Designing a minibinder against a DUF427 domain-containing protein

This site asks one small protein to satisfy two kinds of chemistry. The target, a DUF427 domain-containing protein from Didymodactylos carnosus, presents a helix rich in nonpolar side chains alongside strands and loops that mix aromatic rings with polar and charged groups. A binder has to cover the greasy surface without burying polar groups that have no partner. The structures and outcomes described here all come from computational prediction, and none has been measured.

The target sequence is: MDCKQGLLFISALLMAAYCYPQKKNQQFQDETTDKIIPSSKEWKATWNNQIIARSKNTIIVEGNTYFPPESVQMEYLKSTDYHTTCKWKGVASYYSLIVDDKENENAAWYYPEPKPEATIIKHYVAFYKGISVEEEN

The starting design, a helical minibinder of 92 residues, is: SIDEEARKVKIAAFKIFVDTVPIDDKNEEILEFLDDNRDPLTNLALTTILYSKDKDLRNQAEDVLKFMIDKSEDPDFKNYAERKLEEVLKER

The predicted pose of the binder on its target:
Amino acid sequence: MDCKQGLLFISALLMAAYCYPQKKNQQFQDETTDKIIPSSKEWKATWNNQIIARSKNTIIVEGNTYFPPESVQMEYLKSTDYHTTCKWKGVASYYSLIVDDKENENAAWYYPEPKPEATIIKHYVAFYKGISVEEEN
Amino acid sequence: SIDEEARKVKIAAFKIFVDTVPIDDKNEEILEFLDDNRDPLTNLALTTILYSKDKDLRNQAEDVLKFMIDKSEDPDFKNYAERKLEEVLKER
Repeated sequence: MDCKQGLLFISALLMAAYCYPQKKNQQFQDETTDKIIPSSKEWKATWNNQIIARSKNTIIVEGNTYFPPESVQMEYLKSTDYHTTCKWKGVASYYSLIVDDKENENAAWYYPEPKPEATIIKHYVAFYKGISVEEEN
Repeated sequence: SIDEEARKVKIAAFKIFVDTVPIDDKNEEILEFLDDNRDPLTNLALTTILYSKDKDLRNQAEDVLKFMIDKSEDPDFKNYAERKLEEVLKER
């Protein structure tokens, strides 16, 4: 079996095992298999004791909470020249957070020119690197 | 139970993967394969770390997942997978 044929066979085996049994085994699947899920729950992003974003109009993408730009406290955000590329969402741009003279470099990302499948999150902001993102009671 | 059998199937599939596919950061075809199979591999690796009785296989699953996280340019995957890896390691 050559390399390409072997990888195709393993691919098929992984997909079969991933889906087994049919749709009942969801231990880790729900957070990654439903690509885009709008949320009516209130979400809050907090860092260094400051609320960075709060909204009832977030969108969950691949297990991460995306905040609408109007809900983000932009005075804490600073644009950077760091970029990454996602195959289906497009080029991610980044912000650093600056709160009380502390900096969290490239701790937030967004898609200014998303690919068609991700248009709904255009300019929405997601957070990582120790930023607390919590659903509110 | 059905849940136990599903986990056994997933762990067996992951073992076949690690026994068959050499993980190599210089091989573009392997890197593309890992990216194209990202979600099922992540699920199978996490399941293996949490439920396998084979210590070497658990270590291999952790290594594979860390490699995928390191090589990914997708912040959604990196953030999600890092969180889930930490969760299962605490439970193990």

Each trial alters the baseline, meaning the best design so far, and is compared with it. Target residues are labelled as such, and all others belong to the binder.

The first trial changes Ile30 to Val, and the binder is predicted to hold the target far less firmly. Ile30, in helix 2, rests against target Leu7. With valine the model finds no reliable binding pose. Valine keeps the branched shape but is one carbon shorter, so the likely explanation is that this nonpolar contact needs the full reach of isoleucine. The starting design remains the baseline.

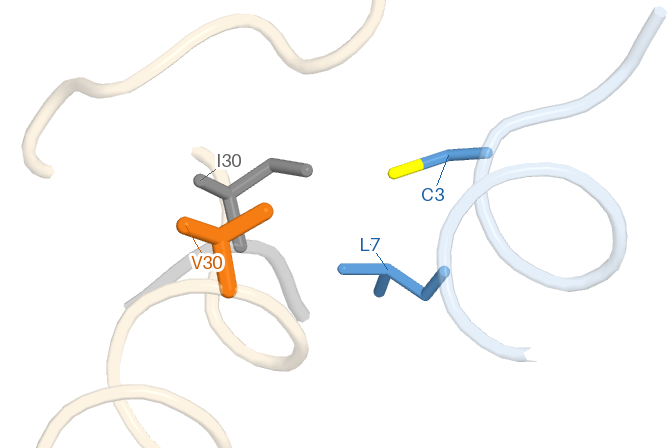
Ile30 to Val beside target Cys3 and Leu7, with the old side chain in gray, the new one in orange and target residues in blue. In every panel, a dashed line is a polar contact in that particular model; a bond that most other predictions lack is treated as absent in the text.

Changing Leu50 to Glu improves predicted affinity. Leu50, in helix 2, only grazes target Gln27, and the glutamate makes no lasting contact. Elsewhere, Asn37 settles against target Ser11 and Tyr80 against target Gly63, while Glu29 leaves target Lys4. A charged side chain may suit this marginal position better than a greasy one, though no direct contact explains the gain. Glu50 is carried forward.

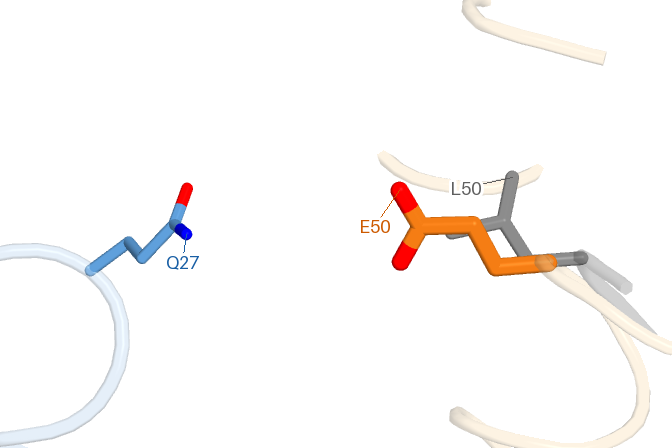
Leu50 to Glu, with target Gln27.

The combination of Pro40 to Ala, Glu73 to Asp and Glu87 to Lys is predicted to enhance affinity over the new baseline. Ala40 lies against target Leu14 and Tyr18 as the proline did, and it restores a backbone NH to helix 2. In the loop before helix 4, Asp73 keeps the packing and backbone hydrogen bond with target Thr84 and adds a hydrogen bond to the backbone of target Thr85. Position 87 has no stable contact before or after. The shorter acid may fit the target loop better, but the credit cannot be divided among the changes. All three join the baseline.

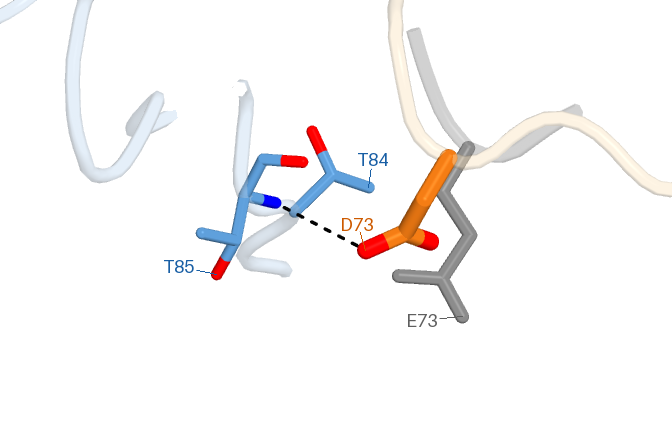
Glu73 to Asp, with target Thr84 and Thr85.

With Phe67 to Ile, the binder is expected to hold the target about as firmly as before. Neither side chain at this helix 3 position makes consistent contact with the target. A salt bridge appears elsewhere, between Asp3 and target Lys23, without an evident benefit. The baseline keeps Phe67.

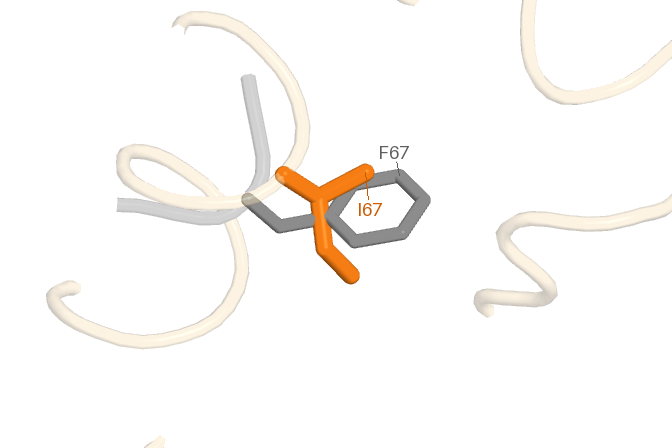
Phe67 to Ile, with no target residue near enough to draw.

Making Phe17 to Ser, Tyr80 to Trp and Glu86 to His together sharply weakens predicted affinity. Phe17, in helix 1, covers target Ile10 and Leu14, which the small, polar serine hardly reaches. Trp80 leans on target Thr32, where tyrosine only brushed target Glu62, Gly63 and Asn64. His86 gives up the salt bridge to target Lys129. Lys84 gains one with target Glu31, but Asp73 loses its bond to target Thr85. Uncovering the nonpolar patch is a plausible cost, though it is not tested separately. The set is dropped.

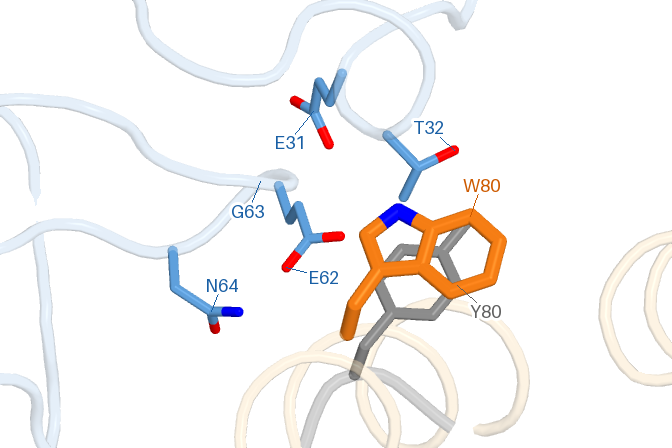
Tyr80 to Trp, with target Glu31, Thr32, Glu62, Gly63 and Asn64.

The set of Val21 to Phe, Leu44 to Arg and Arg83 to Val is predicted to reduce affinity greatly. Val21 sits against target Leu7 and Ile10, and the larger phenylalanine keeps neither contact. Leu44 lies on target Leu14 and Tyr18, whereas Arg44 meets target Phe28 and forms a salt bridge with target Glu31. Val83 cannot replace the arginine's hydrogen bonds to target Gly63 and Asn64. The whole binder shifts, taking Val9 from target Ala17 and Tyr20 over to target Phe28. The new salt bridge apparently does not make up for the disrupted fit, and the baseline stands.

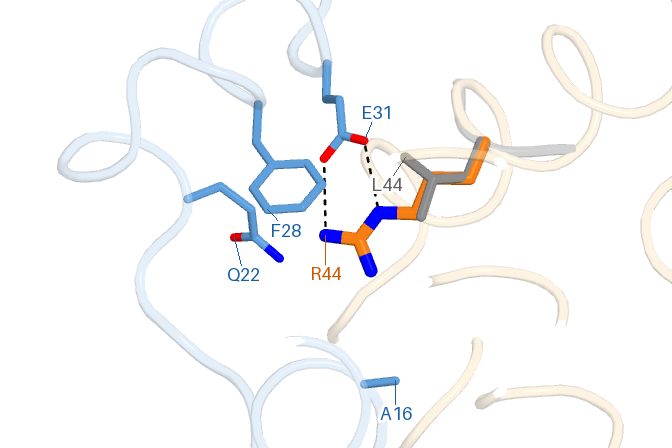
Leu44 to Arg, with the old binder laid onto the new pose and target Ala16, Gln22, Phe28 and Glu31 drawn.

With Phe33 to Tyr, Asp39 to Asn and Arg83 to Asn, the modelled binder holds the target much less firmly. Phe33, in helix 2, spans target Leu7, Ile10, Ser11 and Leu14. Tyrosine retains the packing only on target Leu7 and hydrogen bonds to target Ser11, which Asn37 no longer contacts. Asn39 scarcely touches target Tyr18, where the aspartate rested, and Asn83 loses the arginine's hydrogen bonds. The added hydroxyl may trade broad nonpolar contact for a bond to a serine that already had a partner, although the other changes could also be responsible. Salt bridges gained by Glu32 and Arg38 do not rescue the design, and it is set aside.

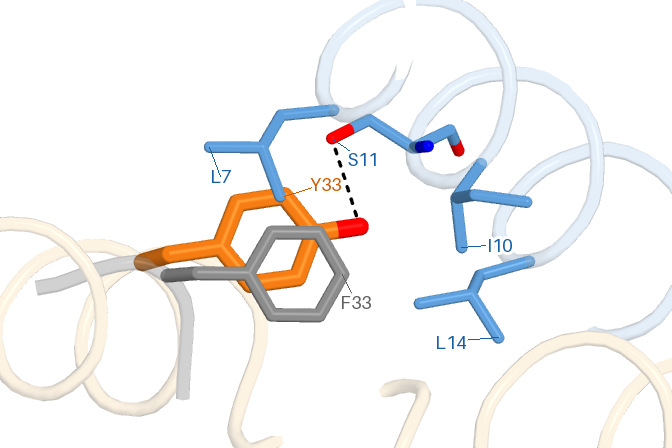
Phe33 to Tyr, with target Leu7, Ile10, Ser11 and Leu14.

Changing Glu29 to Asp, Leu41 to Phe and Asp73 to Tyr lowers predicted affinity by a large margin. In the baseline, Glu29 touches target Lys4, Leu41 rests on target Leu14, and Asp73 bonds to target Thr84 and Thr85. The variant has no dependable pose, so its contacts cannot be read. Either new ring could crowd a space fitted to a smaller side chain. None of the changes is kept.

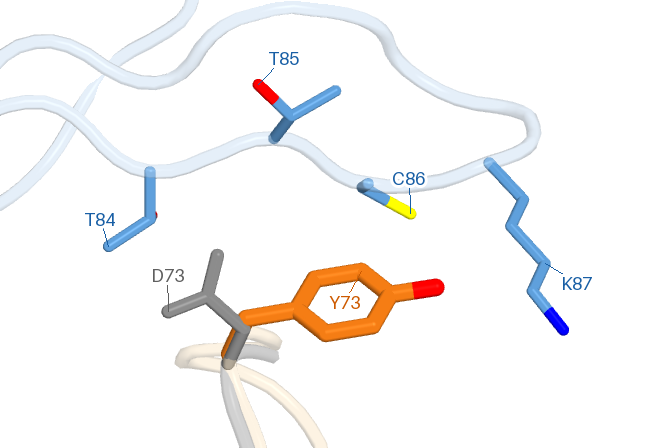
Asp73 to Tyr, with target Thr84, Thr85, Cys86 and Lys87.

Asn27 to Asp, compared with the baseline, is predicted to preserve affinity. This loop position has no regular contact with the target in either form, so the new negative charge presumably has little to attract or repel. Asn27 stays.

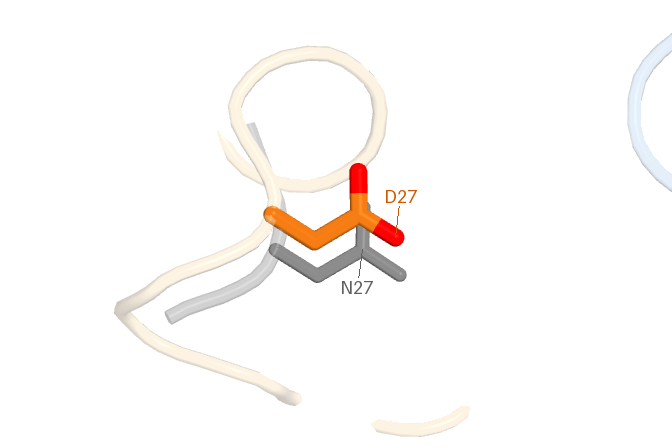
Asn27 to Asp, with no target residue close enough to show.

With Asn43 to Ala, the computed hold on the target is about the same. Both side chains lie against target Tyr18 from helix 2, which suggests that the contact does not need the amide. Arg38 gains a salt bridge with target Glu62, to no clear effect. The baseline is unchanged.

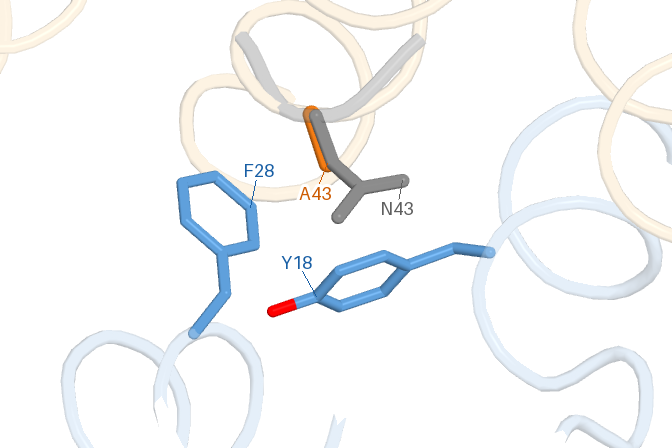
Asn43 to Ala, with target Tyr18 and Phe28.

Changing Lys10 to Tyr severely weakens predicted affinity. Lys10, in helix 1, hydrogen bonds to target Gln22. Tyrosine instead presses against target Ala17, Tyr18 and Pro21 and bonds to the backbone of target Tyr18. Ala6 picks up target Pro21, but Asp3 loses its bond to the backbone of target Lys23, and Leu44 comes off target Leu14. The rigid ring seems to win its own contacts by disturbing others, which a slender, flexible lysine avoids. Lys10 is retained.

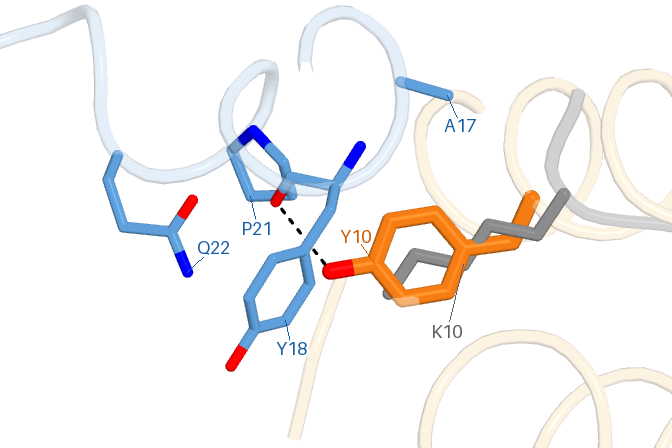
Lys10 to Tyr, with target Ala17, Tyr18, Pro21 and Gln22.

Together, Ala6 to Ser, Glu29 to Arg and Glu82 to Asp are predicted to leave affinity much as it is. Ser6 stays against target Tyr20 and turns the alanine's contact with target Gln22 into a hydrogen bond. Arg29 lies on target Leu7, where the glutamate touched target Lys4, and Asp82 keeps the contact with target Lys129. These positions appear tolerant, even of a charge reversal at 29, although opposing effects could be cancelling. The baseline does not take them up.

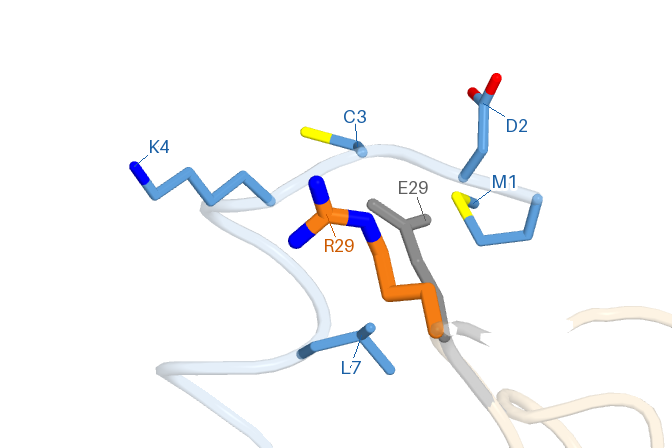
Glu29 to Arg, with target Met1, Asp2, Cys3, Lys4 and Leu7.

With Ala13 to Tyr, the binder is predicted to hold the target less firmly. Ala13, in helix 1, faces target Leu13. Tyrosine keeps that contact and reaches target Ala17 too, so the contacts alone do not explain the loss. One possibility is that the two helices approach too closely here for a large side chain to sit comfortably. Ala13 stays.

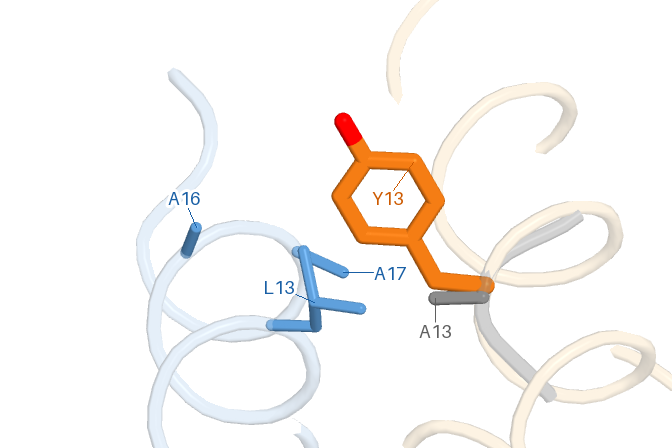
Ala13 to Tyr, with target Leu13, Ala16 and Ala17.

Combining Ile30 to Val, Lys78 to Met and Asn79 to Ile greatly weakens predicted affinity. Val30 fails to maintain the contact with target Leu7, and position 78 only skims target Tyr128 either way. Ile79 still lies against target Trp109 and Tyr128, but it lacks the amide that bonded to target Asn64 and to the backbone of target Phe127 and Lys129. Phe17 also slips off target Leu14, Pro75 leaves target Tyr94, and Arg83 loses its bond to target Asn64. Because Val30 alone is already very damaging, the cost of replacing Asn79 remains uncertain. The changes are discarded.

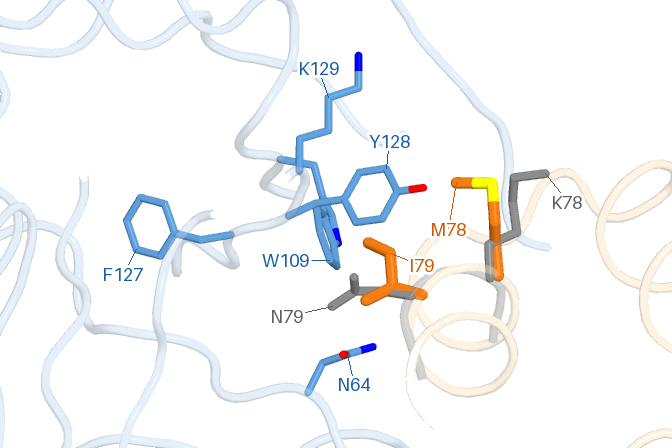
Asn79 to Ile and Lys78 to Met, with target Asn64, Trp109, Phe127, Tyr128 and Lys129.

Asp76 to Leu, compared with the baseline, is predicted to reduce affinity drastically. Near the start of helix 4, Asp76 hydrogen bonds to target Asn64 and Tyr66 and forms a salt bridge with target Lys89. With leucine, no credible pose emerges. Leucine is similar in shape, but its side chain can make none of these bonds. This polar network appears to matter more than any repulsion between the aspartate and nearby target Glu62. Asp76 is kept.

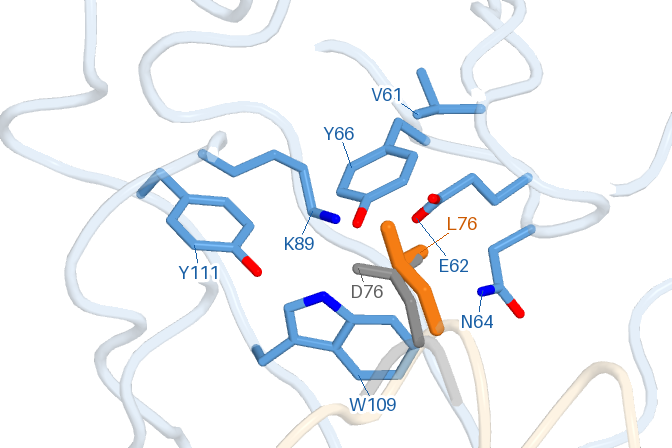
Asp76 to Leu, with target Val61, Glu62, Asn64, Tyr66, Lys89, Trp109 and Tyr111.

With Ala13 to Leu, Pro75 to Ala and Arg83 to Lys, the predicted hold on the target is far weaker. The baseline has Ala13 against target Leu13, Pro75 against the rings of target Tyr94 and Trp109, and Arg83 bonded to target Gly63 and Asn64. The variant cannot be placed with confidence. Extra bulk at 13 would fit the earlier tyrosine result, but losing the proline ring or the arginine's multiple hydrogen bond donors could matter as well. The baseline stands.

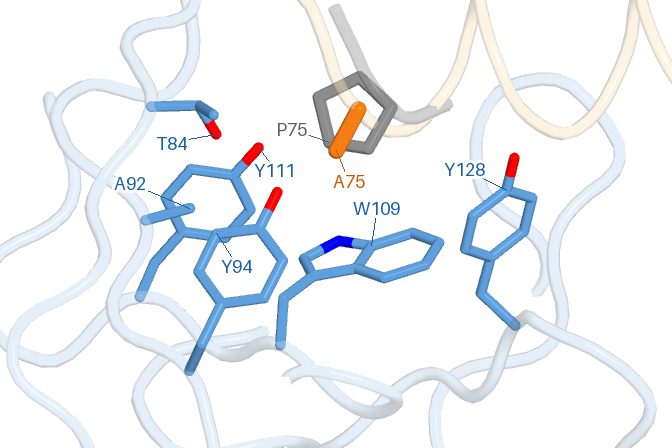
Pro75 to Ala, with target Thr84, Ala92, Tyr94, Trp109, Tyr111 and Tyr128.

Changing Asp3 to Arg, Val9 to Ala and Asp76 to Glu causes a large fall in predicted affinity. Beforehand, Asp3 bonds to the backbone of target Lys23, Val9 rests on target Ala17 and Tyr20, and Asp76 sits in its polar network. Afterwards, the model settles on no trustworthy pose. Glutamate keeps the charge at 76 but extends it by one carbon, so the network may depend on length too. The two helix 1 changes leave that inference open, and all three are dropped.

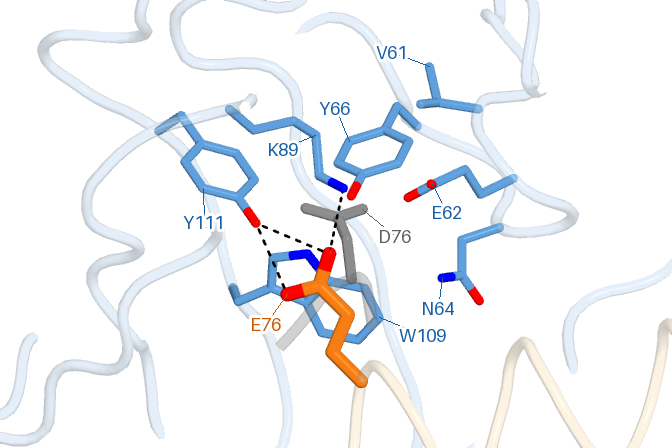
Asp76 to Glu, with target Val61, Glu62, Asn64, Tyr66, Lys89, Trp109 and Tyr111.

The combination of Asn43 to Ala, Ser52 to Ala and Lys84 to Ile is predicted to enhance affinity. Ala43 keeps the contact with target Tyr18, and loop position 52 has no lasting contact in either form. In helix 4, Ile84 packs against target Gln27, where lysine had no consistent partner. Asp3 adds contacts with target Gln22 and Lys24, and Lys10 bonds to target Gln29, while Asp39 leaves target Tyr18. Since Ala43 alone makes little difference, the gain probably involves one or both of the other changes, with Ile84 offering the more direct explanation. All three are carried forward.

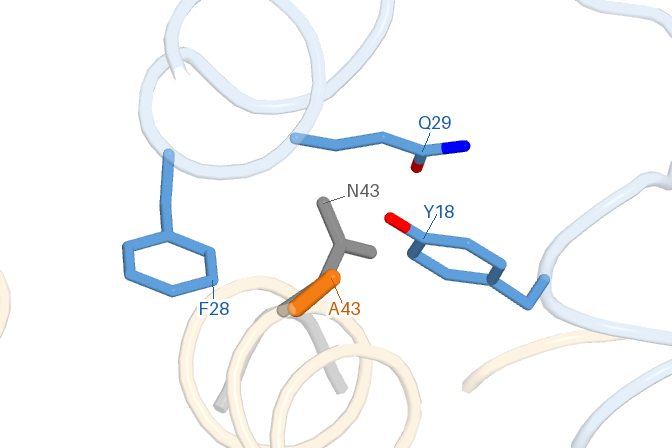
Asn43 to Ala, with target Tyr18, Phe28 and Gln29.

This design is the best overall, with a confidently modelled interface and a predicted affinity well above that of the start. It carries Pro40 to Ala, Asn43 to Ala, Leu50 to Glu, Ser52 to Ala, Glu73 to Asp, Lys84 to Ile and Glu87 to Lys.

Its sequence is: SIDEEARKVKIAAFKIFVDTVPIDDKNEEILEFLDDNRDALTALALTTIEYAKDKDLRNQAEDVLKFMIDKSDDPDFKNYAERILEKVLKER

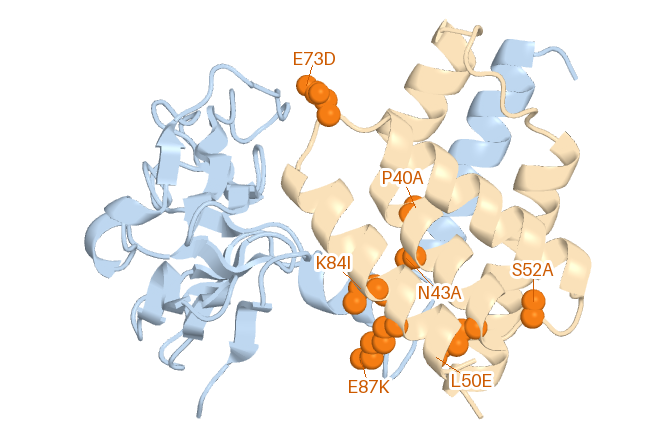
The final complex, with the target in pale blue, the binder in pale orange and side chains that differ from the start as orange spheres.

Against this target, the predictions favor closely fitted nonpolar cover for the helix bearing target Leu7, Ile10, Leu13, Leu14 and Tyr18. Phe17, Val21, Ile30, Phe33, Leu41 and Leu44 provide it, with the clearest evidence for Ile30 and the others tested only in groups. Position 13 does best with a small side chain, position 10 prefers flexible lysine to tyrosine, and alanine is enough at 40 and 43.

On the polar side, the predictions favor aspartate at 76, facing target Asn64, Tyr66 and Lys89. Less certainly, they support Asp73 against the target's loop backbone, Pro75 against its aromatic rings, and the hydrogen bonding amide of Asn79. Every set that replaces Arg83 fares badly, although its hydrogen bonds are absent from the final model. Around the edge, the favored design has glutamate at 50 and isoleucine at 84. The things to avoid are shortening or adding polarity to the nonpolar contacts, forcing rings into close-fitting positions, and putting a greasy side chain in the polar network, even when a change brings new contacts of its own.